The starting design is a nanobody (VHH) directed at a bacterial lipocalin-like domain-containing protein.

Target sequence: MADVLNILASNYRTVGENVSLTTGKYVNVDPDVFEGTWSGKYANQKPFSITISNVNGFRAKAKYQYGTTIKYQEVLIKNNGFRVGDSKFVLTKTGTAQVSTVMSDPATGASTLETAYVHQR

Starting nanobody: QLQLQESGPGLVKPSETLSLTCTVSGGSILILGLAWSWIRQPPGKGLEWIGHIELGGITNYNPSLKNRVTISVDTSKNQFSLKLSSVTAADTAVYYCARIDEDTNEFDSRGQGTLVTVSS

Predicted starting complex, target first:
Amino acid sequence: MADVLNILASNYRTVGENVSLTTGKYVNVDPDVFEGTWSGKYANQKPFSITISNVNGFRAKAKYQYGTTIKYQEVLIKNNGFRVGDSKFVLTKTGTAQVSTVMSDPATGASTLETAYVHQR
Amino acid sequence: QLQLQESGPGLVKPSETLSLTCTVSGGSILILGLAWSWIRQPPGKGLEWIGHIELGGITNYNPSLKNRVTISVDTSKNQFSLKLSSVTAADTAVYYCARIDEDTNEFDSRGQGTLVTVSS
């Protein structure tokens, strides 16, 4: 039997050409849509923010801040989203994005998913 | 070591909802940069991508199916699910769950598949 994964990769690529999928292309984004400080709170009511700056094409600088945790890196924007540190940012509408962060419990080593909405300032 | 296993009813009546669950073992579903996918192969036909869900609940569906498909995650059970509504005989297929790398769009793991027959 043929390798199912190879067949699926071919079929998946064909569908991706007709729709916006995770197989999407890197295309230039509007800096005004992304730039700024995006603020929100996790379920524990503690605030966090992602500051997006220097958007050029599909590249940007992103700074994640949560308490004493700061992650700063260049990111590539695809499908209205990117990853920074342990977080994934995805624009859901103008001025609003969903952030999903994998947090590890230091006592148990278990991971949990924290999802929050952030708003552009 | 990662294993994906499909489960659910093998027989579904026309117009009803097909419901399947994929149980992930040997690894966590909570991995940033991966997506969890459903695929099917109707008898005698090629494989068709149904859709996938990304960490945080973001879904992408095949446009030919999107109004009938719901994919969801239960992180507490390390599972993700497919619901396909209003089924017809054309939905008879072997259904697979699979994992996709979000950056490369490559499927790197799949289940054995489960046959679902839509019949009166």

Numbering runs sequentially along each chain, not by an antibody scheme. The nanobody's CDR1 and CDR2 loops rest largely on the target's strands, while its acidic E54, E102 and D103 form salt bridges with a basic pair, target R83 and K88. Several framework residues and F107 of CDR3 cover the target helix bearing V4, L5 and L8. All structures and outcomes here come from computation, not experiment.

Each variant is compared with the parent sequence, the best design up to that point.

## L55V and G56P

Q: Do L55V and G56P together improve predicted recognition of the target?

A: No, it worsens greatly. In the parent's CDR2, L55 lies against target L113 and the G56 backbone hydrogen-bonds to target Q98. The variant cannot be placed reliably. Valine's shorter reach or proline's rigid backbone could be responsible.

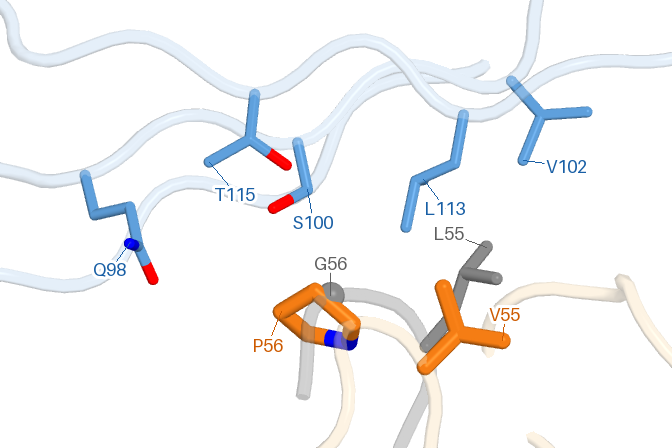
L55V and G56P near target Q98 and L113, with old side chains gray, new ones orange and target residues blue. The close-ups each come from a single predicted structure, whose polar contacts are dashed; the text follows the consensus of the predictions, so the two can differ.

## N105D

Q: True or false: N105D is predicted to cost the nanobody some binding.

A: False; it gains predicted binding. N105 in CDR3 touches target Y12 and T23 and hydrogen-bonds to the backbone of T22 and T23. Aspartate keeps the Y12 contact and trades the rest for a salt bridge with target K78, whose positive charge probably favors the acid. N105D is carried forward.

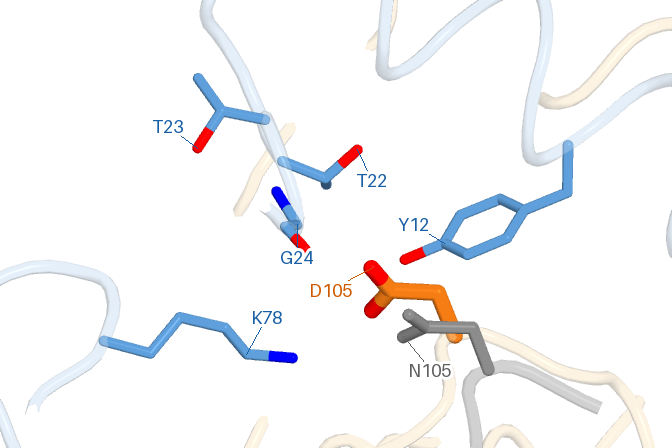
N105D with target Y12, T22, T23 and K78.

## E106W

Q: Does the E106W variant show higher predicted affinity than the parent sequence?

A: No, lower. E106 in CDR3 forms a salt bridge with R13 in a target loop. Tryptophan instead leans on A9 in the target helix, apparently a poor exchange for the charge pair.

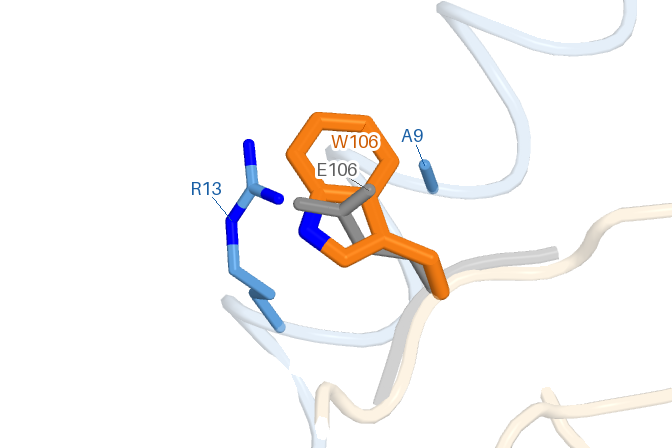
E106W with target A9 and R13.

## L30I and D103E

Q: Do L30I and D103E confer better modelled recognition?

A: No, it declines. In CDR1, isoleucine keeps leucine's contact with target S111 and adds V102 and T112. In CDR3, glutamate retains a backbone hydrogen bond to target K78 but loses aspartate's salt bridge with R83. The longer acid may fit poorly, though neither mutation is tested alone.

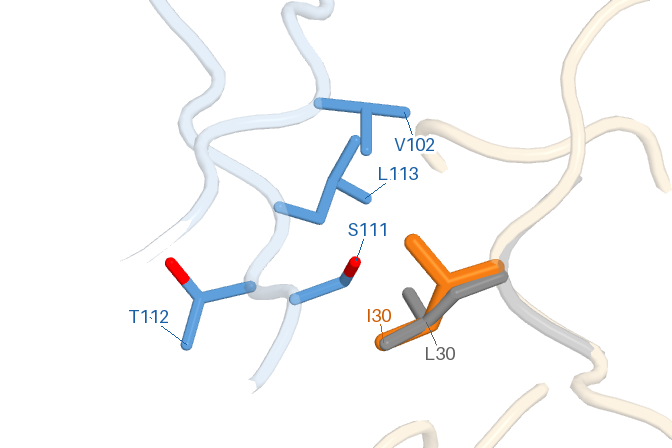
L30I with target V102, S111 and T112.

## L55R

Q: True or false: L55R is expected to weaken binding.

A: True, and the predicted loss is large. The parent's L55 meets L113 on a target strand, but the variant has no dependable binding position. A long, charged side chain probably suits this hydrophobic spot badly.

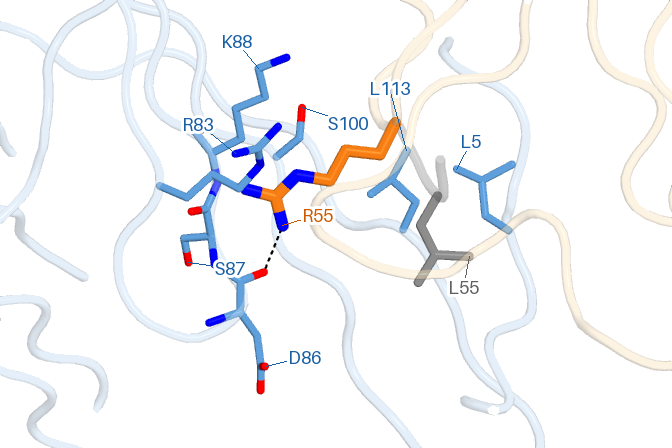
L55R with target residues including K88, S100 and L113.

## L32N

Q: Does L32N enhance computed affinity over the parent sequence?

A: No, the two are comparable, so leucine stays. L32 in CDR1 touches target D86, S87 and V102. Asparagine touches R83 and D86 and hydrogen-bonds to the target backbone at G85 and S87. The nanobody shifts, and its W49 leaves target Y12 and V15. New polar bonds may offset lost packing.

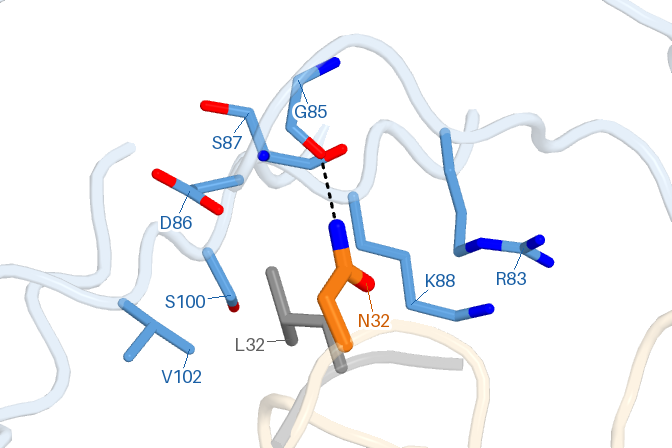
L32N with target R83, G85, D86, S87 and V102.

## L32R and L55V

Q: Does pairing L32R with L55V improve predicted recognition?

A: No, it falls sharply. The parent's leucines reach target V102 and L113, respectively, while the variant yields no trustworthy complex. Both variants containing L55V fare badly, which casts suspicion on valine, but arginine near target R83 and K88 could also be repelled.

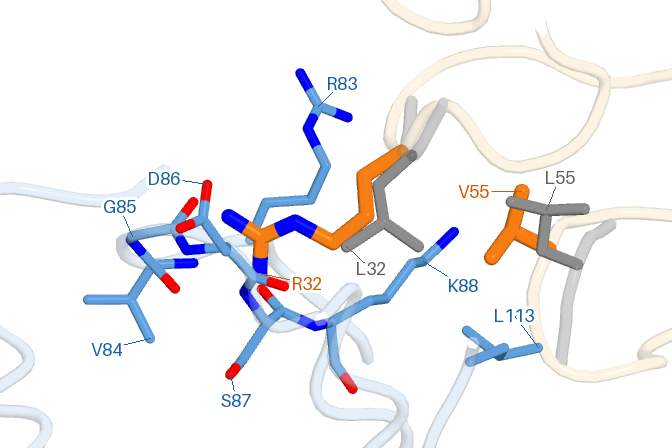
L32R and L55V laid onto the earlier design's pose, with target R83, D86, K88 and L113.

## D103W

Q: True or false: D103W would sacrifice some modelled binding.

A: True; the modelled loss is severe. D103 makes a salt bridge with target R83 and a backbone hydrogen bond to K78. With tryptophan, no reliable arrangement emerges, plausibly because the charge is gone and the ring is hard to accommodate.

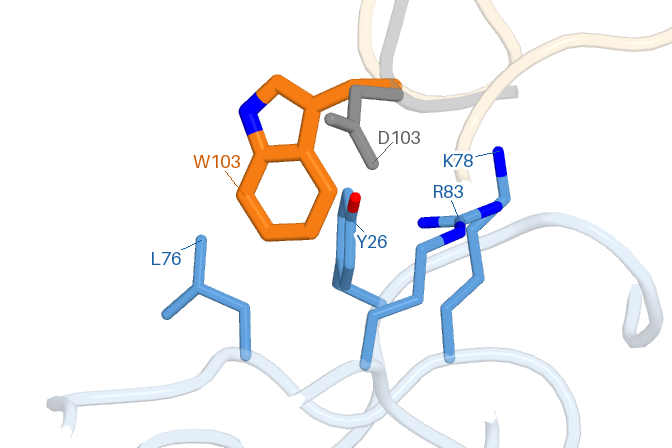
D103W with target Y26, K78 and R83.

## I100A

Q: Does the I100A variant exceed the parent sequence in predicted affinity?

A: No, it is similar, and isoleucine stays. I100 in CDR3 touches target Y12, whereas alanine has no lasting contact. Elsewhere, binder E102 gains a salt bridge with target R83 while some framework contacts lapse. The isoleucine's packing appears dispensable.

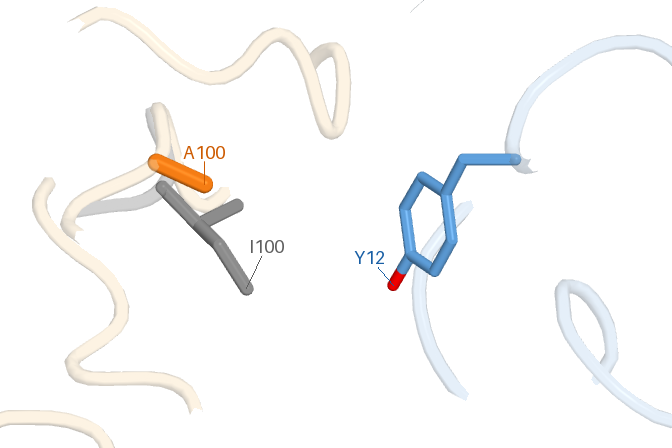
I100A with target Y12.

## G33D

Q: Does G33D confer improved recognition in the model?

A: No, predicted recognition is far worse. G33 in CDR1 only grazes target R83. Aspartate forms a salt bridge with that arginine, but binder D103 loses its own. The acids may compete for one partner, or the loop may need glycine's flexibility.

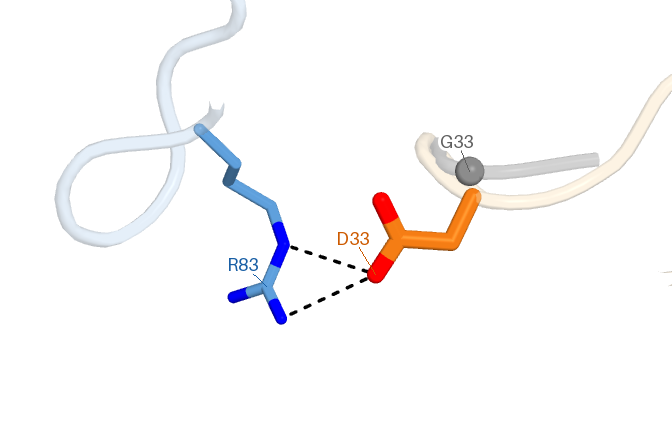
G33D with target R83.

## A35Y

Q: True or false: A35Y is predicted to reduce binding.

A: False; predicted binding increases. A35 in CDR1 makes no consistent contact, while tyrosine reaches target Y12 and hydrogen-bonds to N79 in a target loop, probably filling unused space. Binder E102 also gains a salt bridge with target R83, although E106 loses its bridge with R13. A35Y joins N105D in the parent sequence.

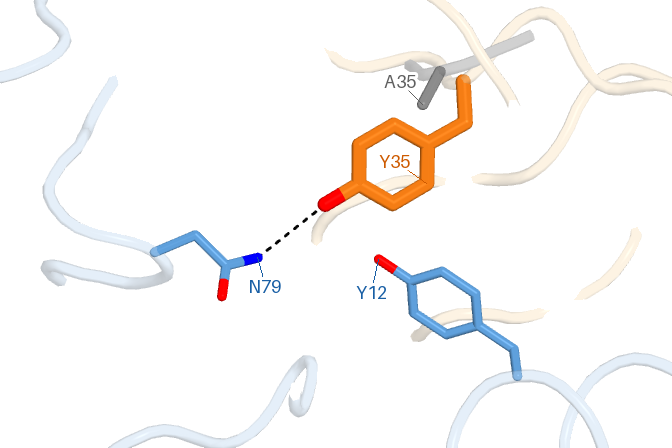
A35Y with target Y12 and N79.

## L34Y and F107L

Q: Do L34Y and F107L together enhance computed affinity?

A: Yes, and both are carried forward. Neither residue at CDR1 position 34 steadily touches the target. In CDR3, F107 lies against the target helix, and leucine keeps the contact with L5. Binder L30 gains target T112, while G56 loses its hydrogen bond to target Q98. These contacts do not clearly explain the gain, and neither mutation can be credited alone.

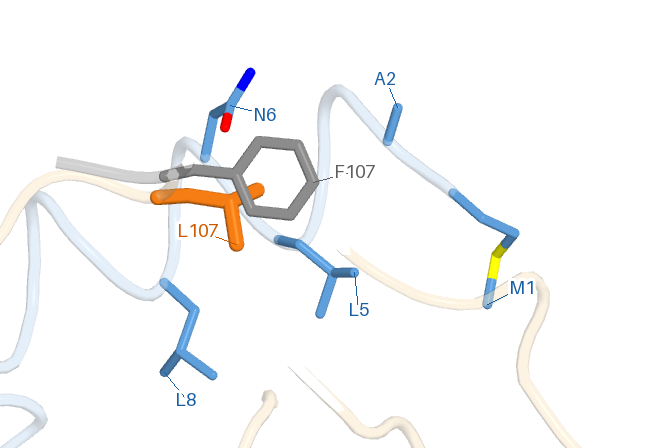
F107L with target residues including L5 and L8.

## D103F

Q: Does D103F improve predicted recognition?

A: No, it drops steeply. Phenylalanine gives up the salt bridge with target R83, lies against K78, G81, F82, R83 and K88, and makes a backbone hydrogen bond to Y26. The nanobody moves, breaking the bond between its Y35 and target N79. Broad contact with this basic patch seems no substitute for complementary charge.

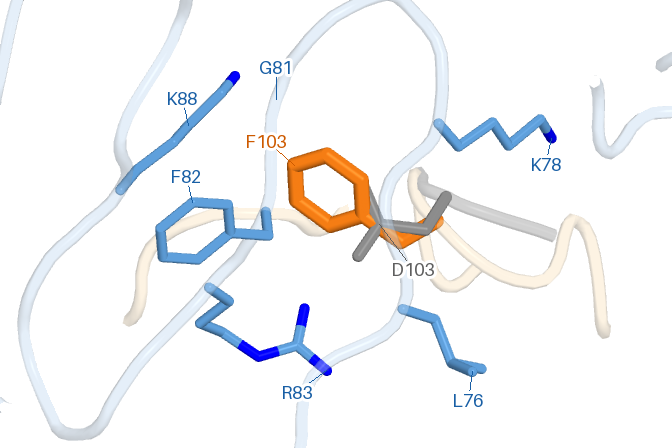
D103F, with the old binder laid onto the new pose, near target K78, F82, R83 and K88.

## L32F

Q: True or false: L32F would cost some predicted binding.

A: True, predicted binding is lost. L32 now touches target S87, K88 and V102. Phenylalanine keeps these and adds R83, D86, S100, T101 and L113, but the nanobody shifts and its L30 leaves target T112. The larger ring may push the interface out of its preferred fit.

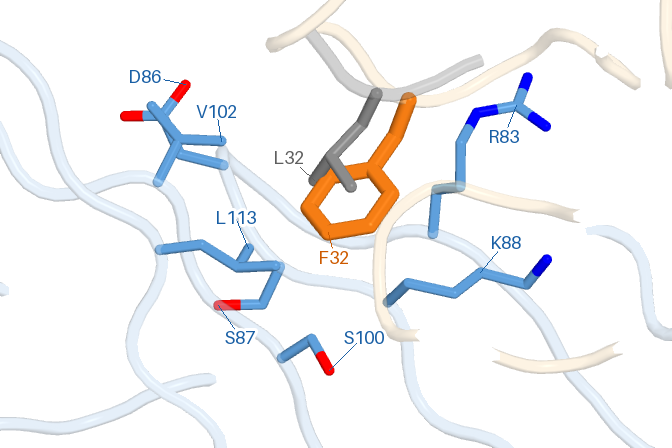
L32F with target R83, S87, K88, V102 and L113.

## D103I

Q: Does the D103I variant show greater modelled affinity than the parent sequence?

A: No, it is diminished. Isoleucine makes a backbone hydrogen bond to target Y26 as the nanobody repositions, but cannot replace the salt bridge with R83. That missing pair is again the likely cause.

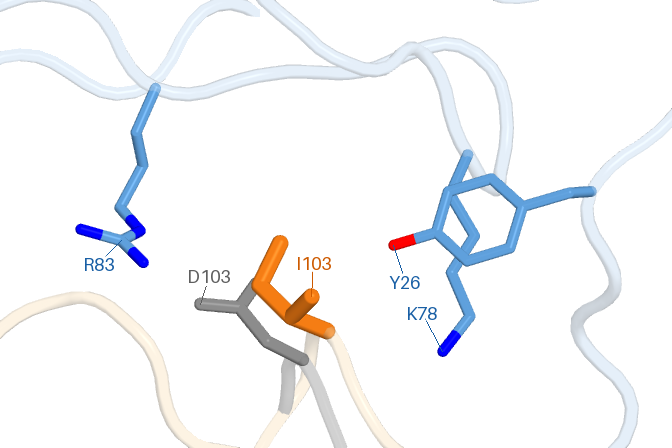
D103I with target Y26, K78 and R83.

## Y35A

Q: Does Y35A confer better predicted recognition?

A: No, it worsens, so tyrosine stays. Alanine loses the hydrogen bond to target N79 and finds no stable partner. Binder G56 regains its bond to target Q98, apparently too little to compensate. The reversal supports a contribution from the tyrosine itself.

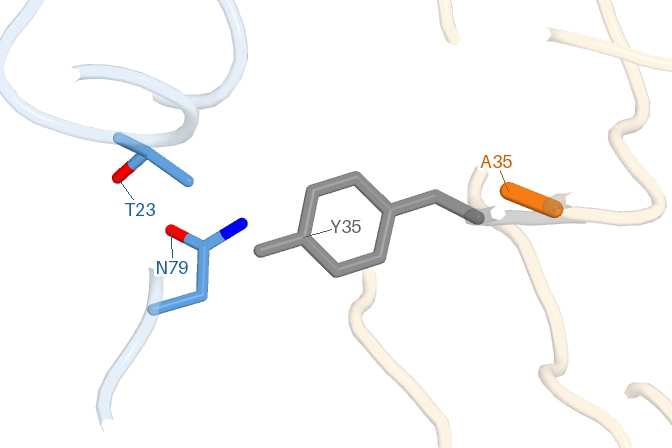
Y35A with target T23 and N79.

## What the target favors

The best design carries L34Y, A35Y, N105D and F107L. It ranks far above the start, and its interface is predicted with confidence.

Final sequence: QLQLQESGPGLVKPSETLSLTCTVSGGSILILGYYWSWIRQPPGKGLEWIGHIELGGITNYNPSLKNRVTISVDTSKNQFSLKLSSVTAADTAVYYCARIDEDTDELDSRGQGTLVTVSS

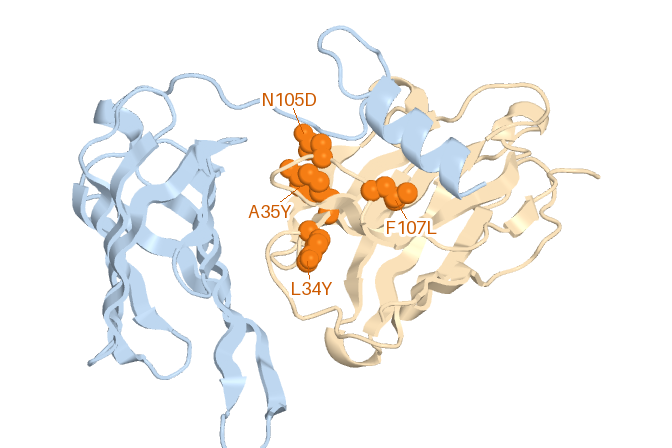
The final complex, with the target pale blue, the binder pale orange and side chains differing from the start as orange spheres.

The predictions favor well-placed acids facing the target's basic strands: binder E54 with K88, E102 with R83 and K88, D103 with R83, and D105 with K78. Every variant replacing D103 ranks lower, including the double mutant with glutamate.

Around these charges, they favor a tyrosine at binder position 35 that reaches target N79, and leucine at 55 against target L113. Binder position 32 accepts leucine or asparagine, while Y34 and L107 are supported only as a pair. Hydrophobic I39, L47 and L107 cover the target helix.

The models disfavor hydrophobic replacements at binder position 103, arginine at 55, phenylalanine at 32, tryptophan at 106, aspartate at 33, and L55V combined with G56P or L32R. Extra contacts alone are a poor guide, especially when they come at the cost of the salt bridge between binder D103 and target R83.